Substitutions in a nanobody directed at the ClpXP protease specificity-enhancing factor

The target, the ClpXP protease specificity-enhancing factor from Betaproteobacteria: MDKKKPYLIKAIYDWCLNENTTPFLTVRLNGKSVVPIQFINEAEITLNISASATNGLSFNENDISFKARFNGIEEYLSIDYIEITAIFSKEDGDGLLFEVNTNNESSKQNSYKNSHLKVIK

The starting nanobody: QVQLQESGGGLVQAGGSLRLSCAASGYSVENLDMGWYRQAPGKEREFVAAITRGGSTIYADSVKGRFTISRDNAKNTVYLQMNSLKPEDTAVYYCAAKDVYRRRRYYWGQGTQVTVSS

In silico complex, binder last:
Amino acid sequence: MDKKKPYLIKAIYDWCLNENTTPFLTVRLNGKSVVPIQFINEAEITLNISASATNGLSFNENDISFKARFNGIEEYLSIDYIEITAIFSKEDGDGLLFEVNTNNESSKQNSYKNSHLKVIK
Amino acid sequence: QVQLQESGGGLVQAGGSLRLSCAASGYSVENLDMGWYRQAPGKEREFVAAITRGGSTIYADSVKGRFTISRDNAKNTVYLQMNSLKPEDTAVYYCAAKDVYRRRRYYWGQGTQVTVSS
């Protein structure tokens, strides 16, 4: 993992807070992050990590951890930085994209297709 | 080690009902988040329903009002009651479990076929 990535993510997060905009993460799931059971088979998810959508948000050495509600149920999440593909302002559409260097060689003939993106509150 | 075994699949006419069962062994279902996924031929596996260890239930929009998930702790089994079945419900149904203590450990059953004829 690029050691600058956590700092860049924090910078965009802080920018969103200062501008009173909503920070969104896009995550490509590949076994390192912890998500609610209804999302464990998704290839990619989009998460609202604003203060209003999260409880106990923490930028740790290897992950972002927090609690969030999904369908009225509070769930624990741990998002490994290695799996984060974007952080951006919902309102502005502006932010940073990251190349995820995950091995998807399990199917050498598959082209990468972005799955349907879901906004998760 | 959690092991999951589905049963109750079969062929049913549209409008009919089936009840799927997922028997767990190696761990108590009251300490798991458990759910059902399904995969139709040529499609991605999709979420159907879940019951958390606290008893809260979650449903995909396509099955709300027709499917009911429940848990029987004495039988260590989770059920999916499927009513008002439609041909688009035809799929292999997989039981899934998430161990809350081993946060990156997910368990899948082998699947049971549900076929809904028109």

Residues are numbered sequentially along each chain, without an antibody numbering scheme. The site includes a target loop around Val34, a helical turn from Ile37 to Ile40, and a strand carrying Ile73 and Glu75. The nanobody's framework residues Tyr37, Arg45, Phe47 and Trp108 meet the helical turn and the adjoining Asn41, while CDR2 rests on the strand and CDR3 reaches the loop.

All structures and binding changes here are computed by a model, not measured. Each mutant is compared with the parent, the best design up to that point.

The first mutant combines D33N, K98Q and Y106L, and is expected to be a weaker binder. In the parent, Asp33 touches target Ile37 and lies near the like-charged Glu75, Lys98 hydrogen-bonds to the backbone of target Val35, and Tyr106 rests on target Ile40. The mutant cannot be placed reliably, so the loss cannot be traced to one substitution.

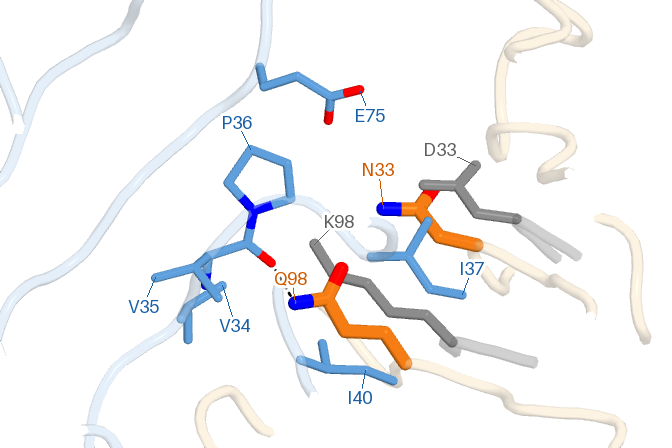
K98Q and D33N near target Val35, Ile37 and Glu75, with old side chains gray, new ones orange and target residues blue. The close-ups each come from a single predicted structure, whose polar contacts are dashed; the text counts only contacts that most of the models share.

With I58N, K98A and R104P, the predicted effect is positive. In CDR2, Asn58 trades a contact with target Ile73 for a hydrogen bond to Asn71. In CDR3, Ala98 gives up the lysine's hydrogen bond and just grazes target Ile37, and Pro104 loses the arginine's hold on target Lys32. Binder Ala50 now meets Ile37 as Asp33 leaves it. Shedding two long cationic side chains may let the nanobody sit better on a largely nonpolar patch, though their contributions are not separated. All three substitutions enter the parent.

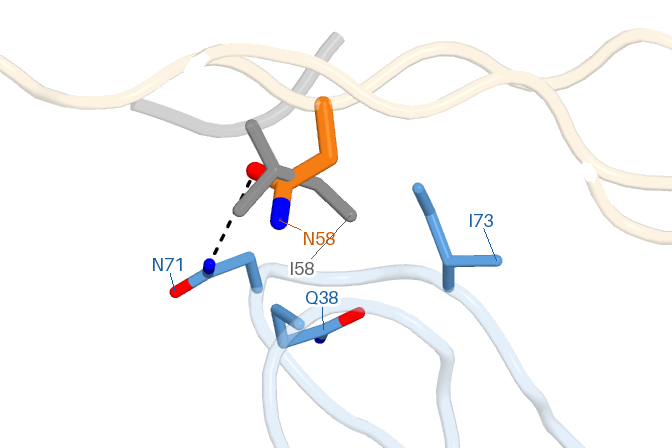
I58N with target Gln38, Asn71 and Ile73.

Y106Q is strongly disfavored by the calculation. In this parent, Tyr106 of CDR3 lies against target Gly31 and Ile40 and hydrogen-bonds to the backbone of Ser33. Glutamine keeps only the Ile40 contact, and the bond from binder Asn58 to target Asn71 also disappears. A flexible amide seems a poor replacement for a broad ring with a polar tip.

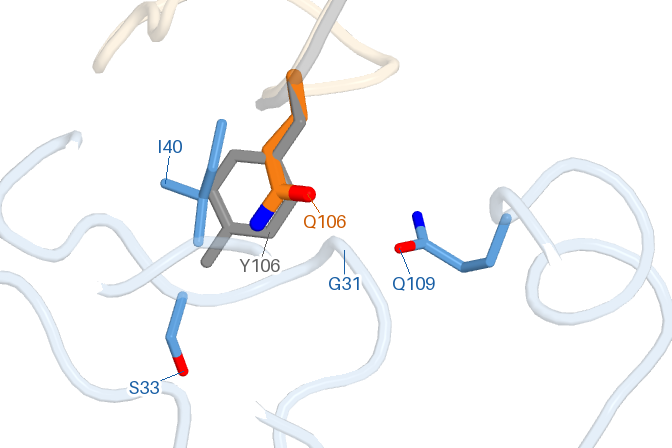
Y106Q with target Gly31, Ser33 and Ile40, the old binder laid onto the new pose.

A98H makes the nanobody far less likely to bind, by the model. Alanine only brushes target Ile37, and with histidine no dependable pose emerges. The ring probably needs more room than this spot offers, so a light contact need not mean there is space to fill.

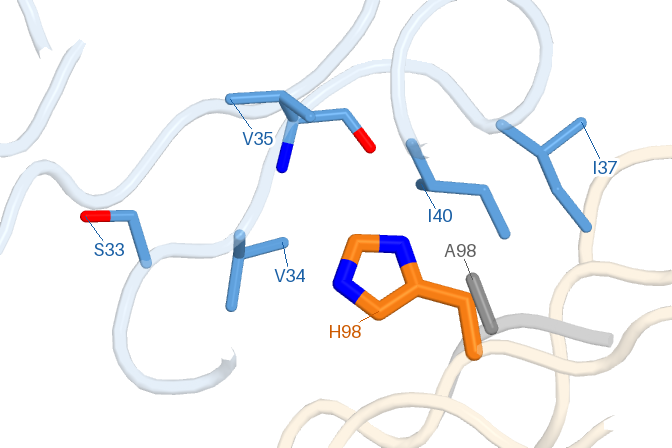
A98H beside target Val34, Val35, Ile37 and Ile40.

R105K is predicted to be very damaging. Arg105 of CDR3 lies along target Gly31, Lys32 and Val34, whereas the lysine mutant has no well-defined placement. Since the charge is conserved, arginine's length or flat guanidinium group may be what matters.

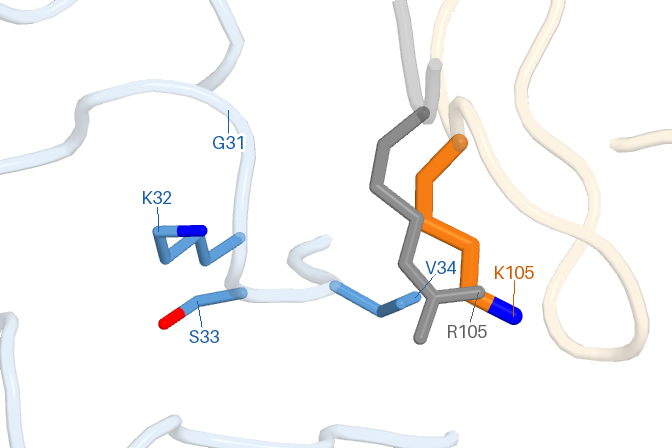
R105K next to target Gly31, Lys32 and Val34.

The pair T52N and V100F is predicted to be advantageous. Thr52 in CDR2 hardly reaches target Glu75, but asparagine hydrogen-bonds to it. Val100 in CDR3 touches only target Tyr76, while phenylalanine spans Val34, Tyr76 and Leu77, plausibly burying more nonpolar surface between loop and strand. Binder Tyr37 and Phe47 also settle against target Ile37, although Asn58 loses its bond to Asn71. Both substitutions are carried forward.

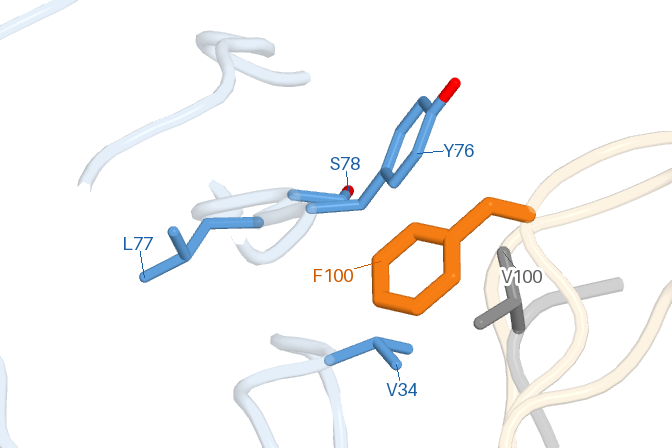
V100F among target Val34, Tyr76, Leu77 and Ser78.

The mutant carrying A50V, S56A and A98P is expected to be a much weaker binder. In the parent, Ala50 and Ala98 both contact target Ile37, and Ser56 contacts target Ile73. The model finds no convincing pose for the mutant. Valine could crowd Ile37 and proline could distort the base of CDR3, but neither is tested alone.

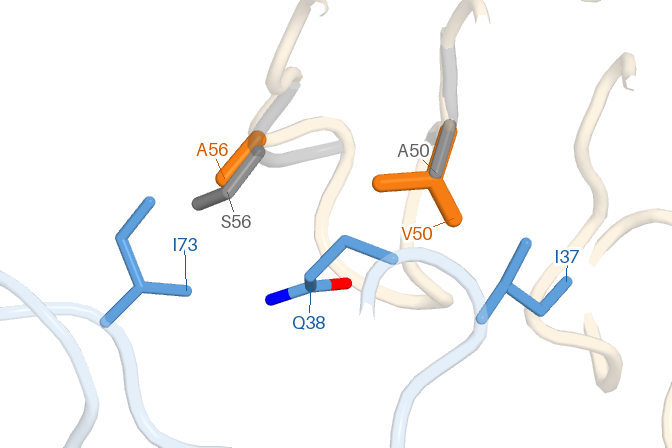
A50V and S56A with target Ile37, Gln38 and Ile73, the mutant laid onto the parent's pose.

For R53G with Y106F, the predicted effect is strongly negative. Glycine removes the contact between Arg53 of CDR2 and target Tyr76. Tyr106 now sits on target Val34 and Ile40 and hydrogen-bonds to the Val35 backbone; phenylalanine fits against these residues and Ile37 but forms no such bond. Either the missing arginine or the missing hydroxyl could account for the drop.

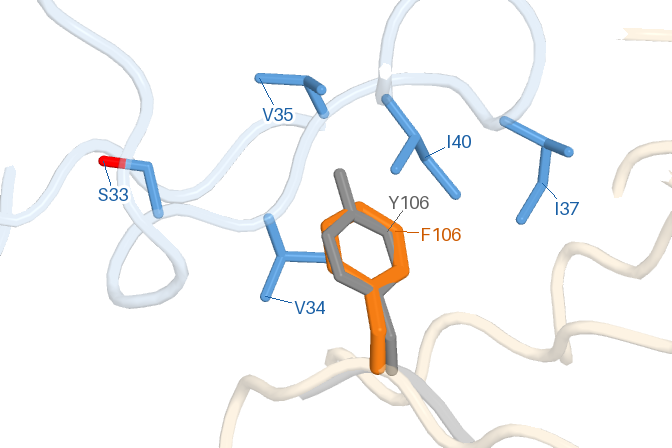
Y106F with target Val34, Val35, Ile37 and Ile40.

D33E, N52T and S56A together are disfavored by the calculation. Glu33 in CDR1 reaches target Pro36 and Ile37 and bonds to the Ile37 backbone, yet remains near the negative Glu75. Returning to Thr52 removes the hydrogen bond to Glu75, and Ala56 touches target Ile73 as serine does. The lost bond and the persisting repulsion may outweigh the added contacts.

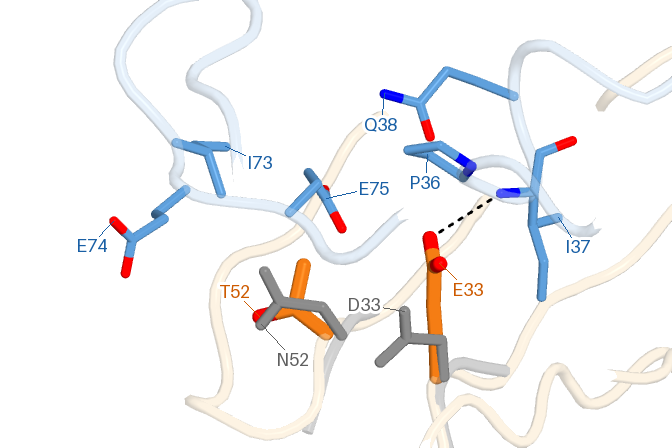
D33E and N52T near target Pro36, Ile37 and Glu75.

F100I is expected to give a weaker binder. Isoleucine retains target Val34 and Tyr76 but no longer reaches Leu77. Being nonpolar is apparently not enough here, and this single substitution suggests that the ring's reach contributes to the earlier gain from T52N and V100F.

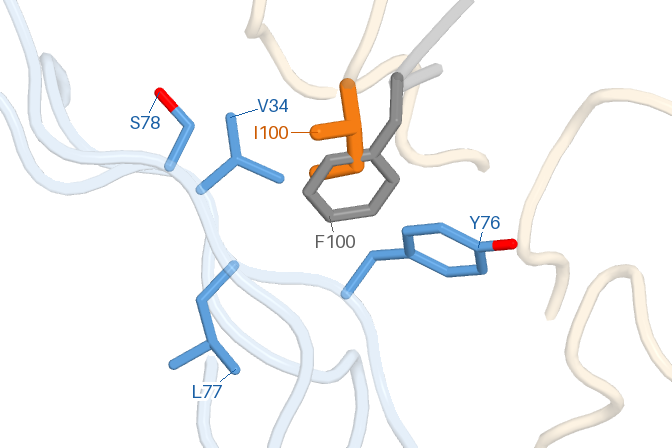
F100I with target Val34, Tyr76 and Leu77.

With G35A, A98P and F100H, the nanobody is much less likely to bind, by the model. The parent's Gly35 and Ala98 both border target Ile37, and Phe100 covers Val34, Tyr76 and Leu77. The mutant's placement is uncertain. Crowding at Ile37, a constrained CDR3 and a more polar ring on a hydrophobic patch are all possible causes.

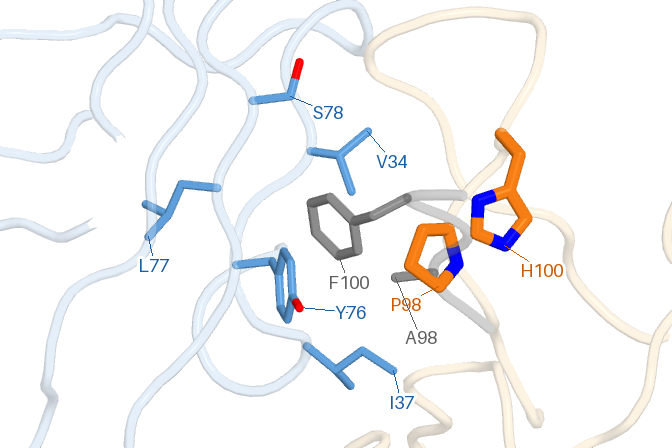
F100H and A98P near target Val34, Ile37, Tyr76 and Leu77, the mutant laid onto the parent's pose.

N31D is predicted to be tolerated, with essentially no change. Neither side chain at this CDR1 position makes a lasting contact with the target, which probably explains why the added charge matters little. Binder Ala98 slips off target Ile37 at no evident cost. The parent keeps Asn31.

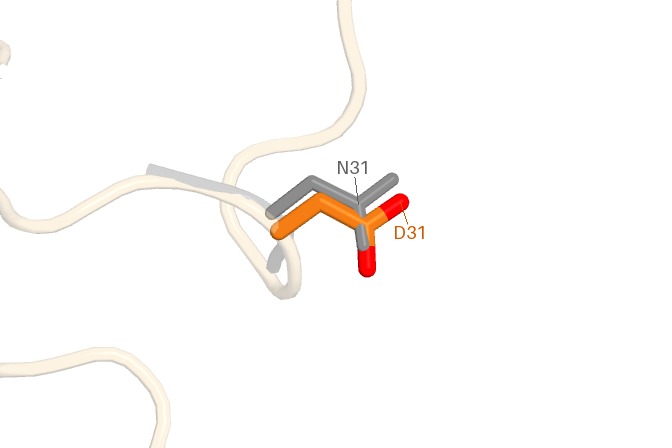
N31D, with no target residue close enough to be drawn.

The calculation heavily disfavors Y106G. Glycine removes the ring that lies on target Val34 and Ile40 along with the hydroxyl available to the Val35 backbone, and no reliable pose remains. As with Y106Q, the result suggests that this tyrosine anchors CDR3.

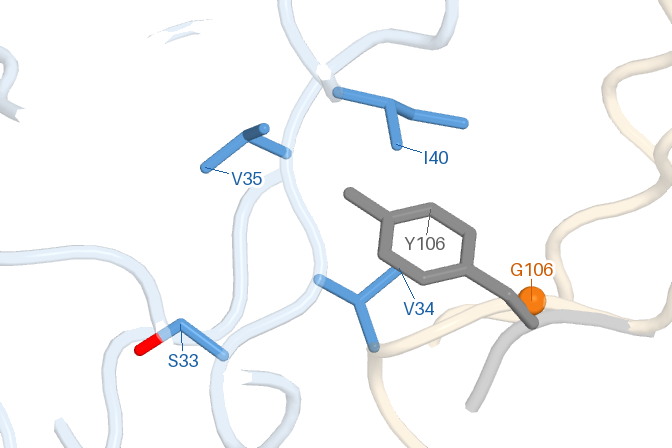
Y106G with target Val34, Val35 and Ile40, the mutant laid onto the parent's pose.

For S56D, the predicted effect is neutral. Aspartate touches target Ile73 just as serine does, and binder Asn58 picks up a hydrogen bond to target Glu75 without a net benefit. Position 56 seems to accept either small polar residue, and the parent retains serine.

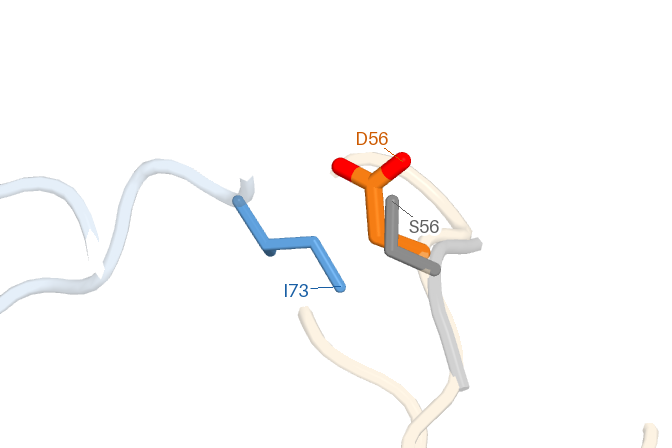
S56D beside target Ile73.

Y101S is favored by the calculation. Neither tyrosine nor serine at this CDR3 position holds a steady contact with the target, so direct contacts do not explain the gain. The neighboring Phe100 does extend to target Ser78, and the smaller residue may let the loop seat that ring better. Ser101 joins the parent.

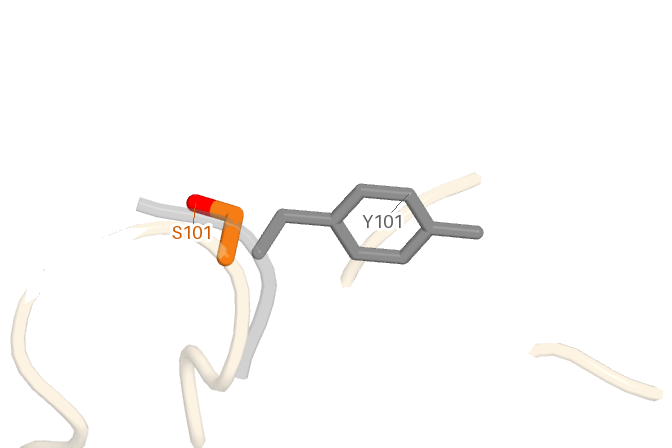
Y101S, with no target residue near enough to be drawn.

Combining D33N, F100L and Y106F is predicted to be severely damaging. Asn33 removes a negative charge near target Glu75, but leucine replaces the ring that spans target Val34 and Tyr76 through Ser78, and Phe106 lacks the hydroxyl for bonding to the Val35 backbone. With no trustworthy pose, any benefit from removing the charge cannot be judged.

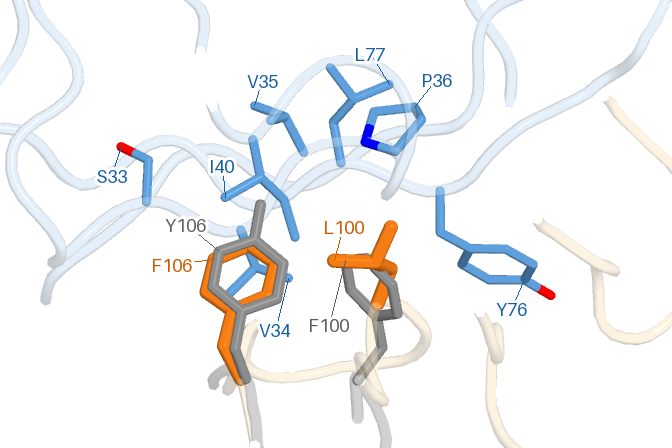
F100L and Y106F near target Val34, Val35, Ile40, Tyr76 and Leu77, the mutant laid onto the parent's pose.

The mutant with A98S and Y106S is expected to be a far weaker binder. Ser98 only skims target Ile37 and nearby residues, while Ser106 skims Ser33 and Ile40 and loses the bond to the Val35 backbone. Binder Tyr37 shifts its hydrogen bonding, and Ser56 leaves target Ile73. A hydroxyl without the ring probably cannot do the tyrosine's job, though A98S may share in the loss.

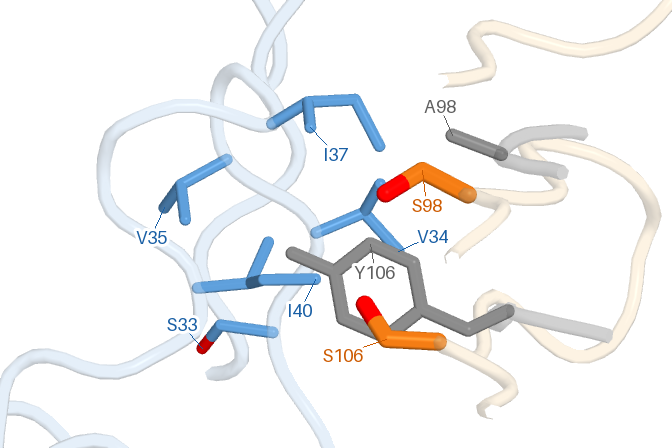
Y106S and A98S with target Ser33, Val35, Ile37 and Ile40.

The best design overall carries T52N, I58N, K98A, V100F, Y101S and R104P. It is expected to be a much stronger binder than the starting nanobody, and its interface is modelled with confidence.

Its sequence: QVQLQESGGGLVQAGGSLRLSCAASGYSVENLDMGWYRQAPGKEREFVAAINRGGSTNYADSVKGRFTISRDNAKNTVYLQMNSLKPEDTAVYYCAAADFSRRPRYYWGQGTQVTVSS

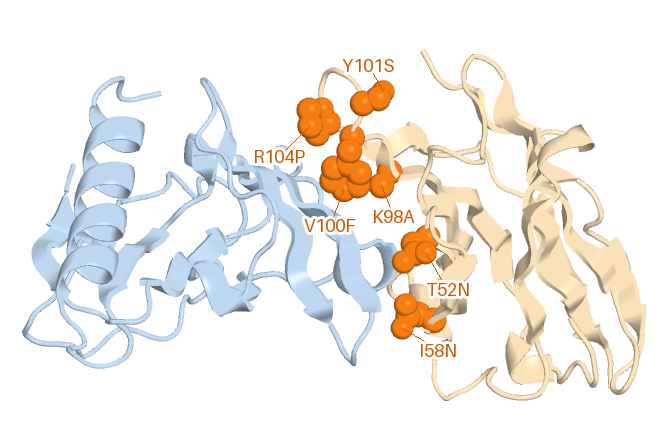
The final complex, with the target pale blue, the binder pale orange and side chains that differ from the start as orange spheres.

For this target, the predictions favor a binder that covers the nonpolar residues Val34, Ile37 and Ile40 and hydrogen-bonds to the backbone around them. Binder Tyr106 does both, and every mutant that replaces it is disfavored. Framework Tyr37, Phe47 and Trp108 complete the cover, with Arg45 bonding to target Asn41. Beside target Ile37, the model prefers the small Ala98, and Ala50 and Gly35 are best left small too, although those two are changed only in combinations.

Along the target strand, the predictions favor phenylalanine at binder position 100, reaching from Val34 to Tyr76, Leu77 and Ser78, with serine next to it at 101. Asn52 offers a neutral hydrogen-bond partner to target Glu75, Arg53 rests on Tyr76, and Asn58 and Pro104, adopted together with Ala98, touch Gln38 and Val34 respectively. Positions 31 and 56 accept aspartate without predicted gain. The changes to avoid, by the model, are bulk at 98, a smaller side chain in place of Phe100, lysine in place of Arg105, and the loss of Tyr106.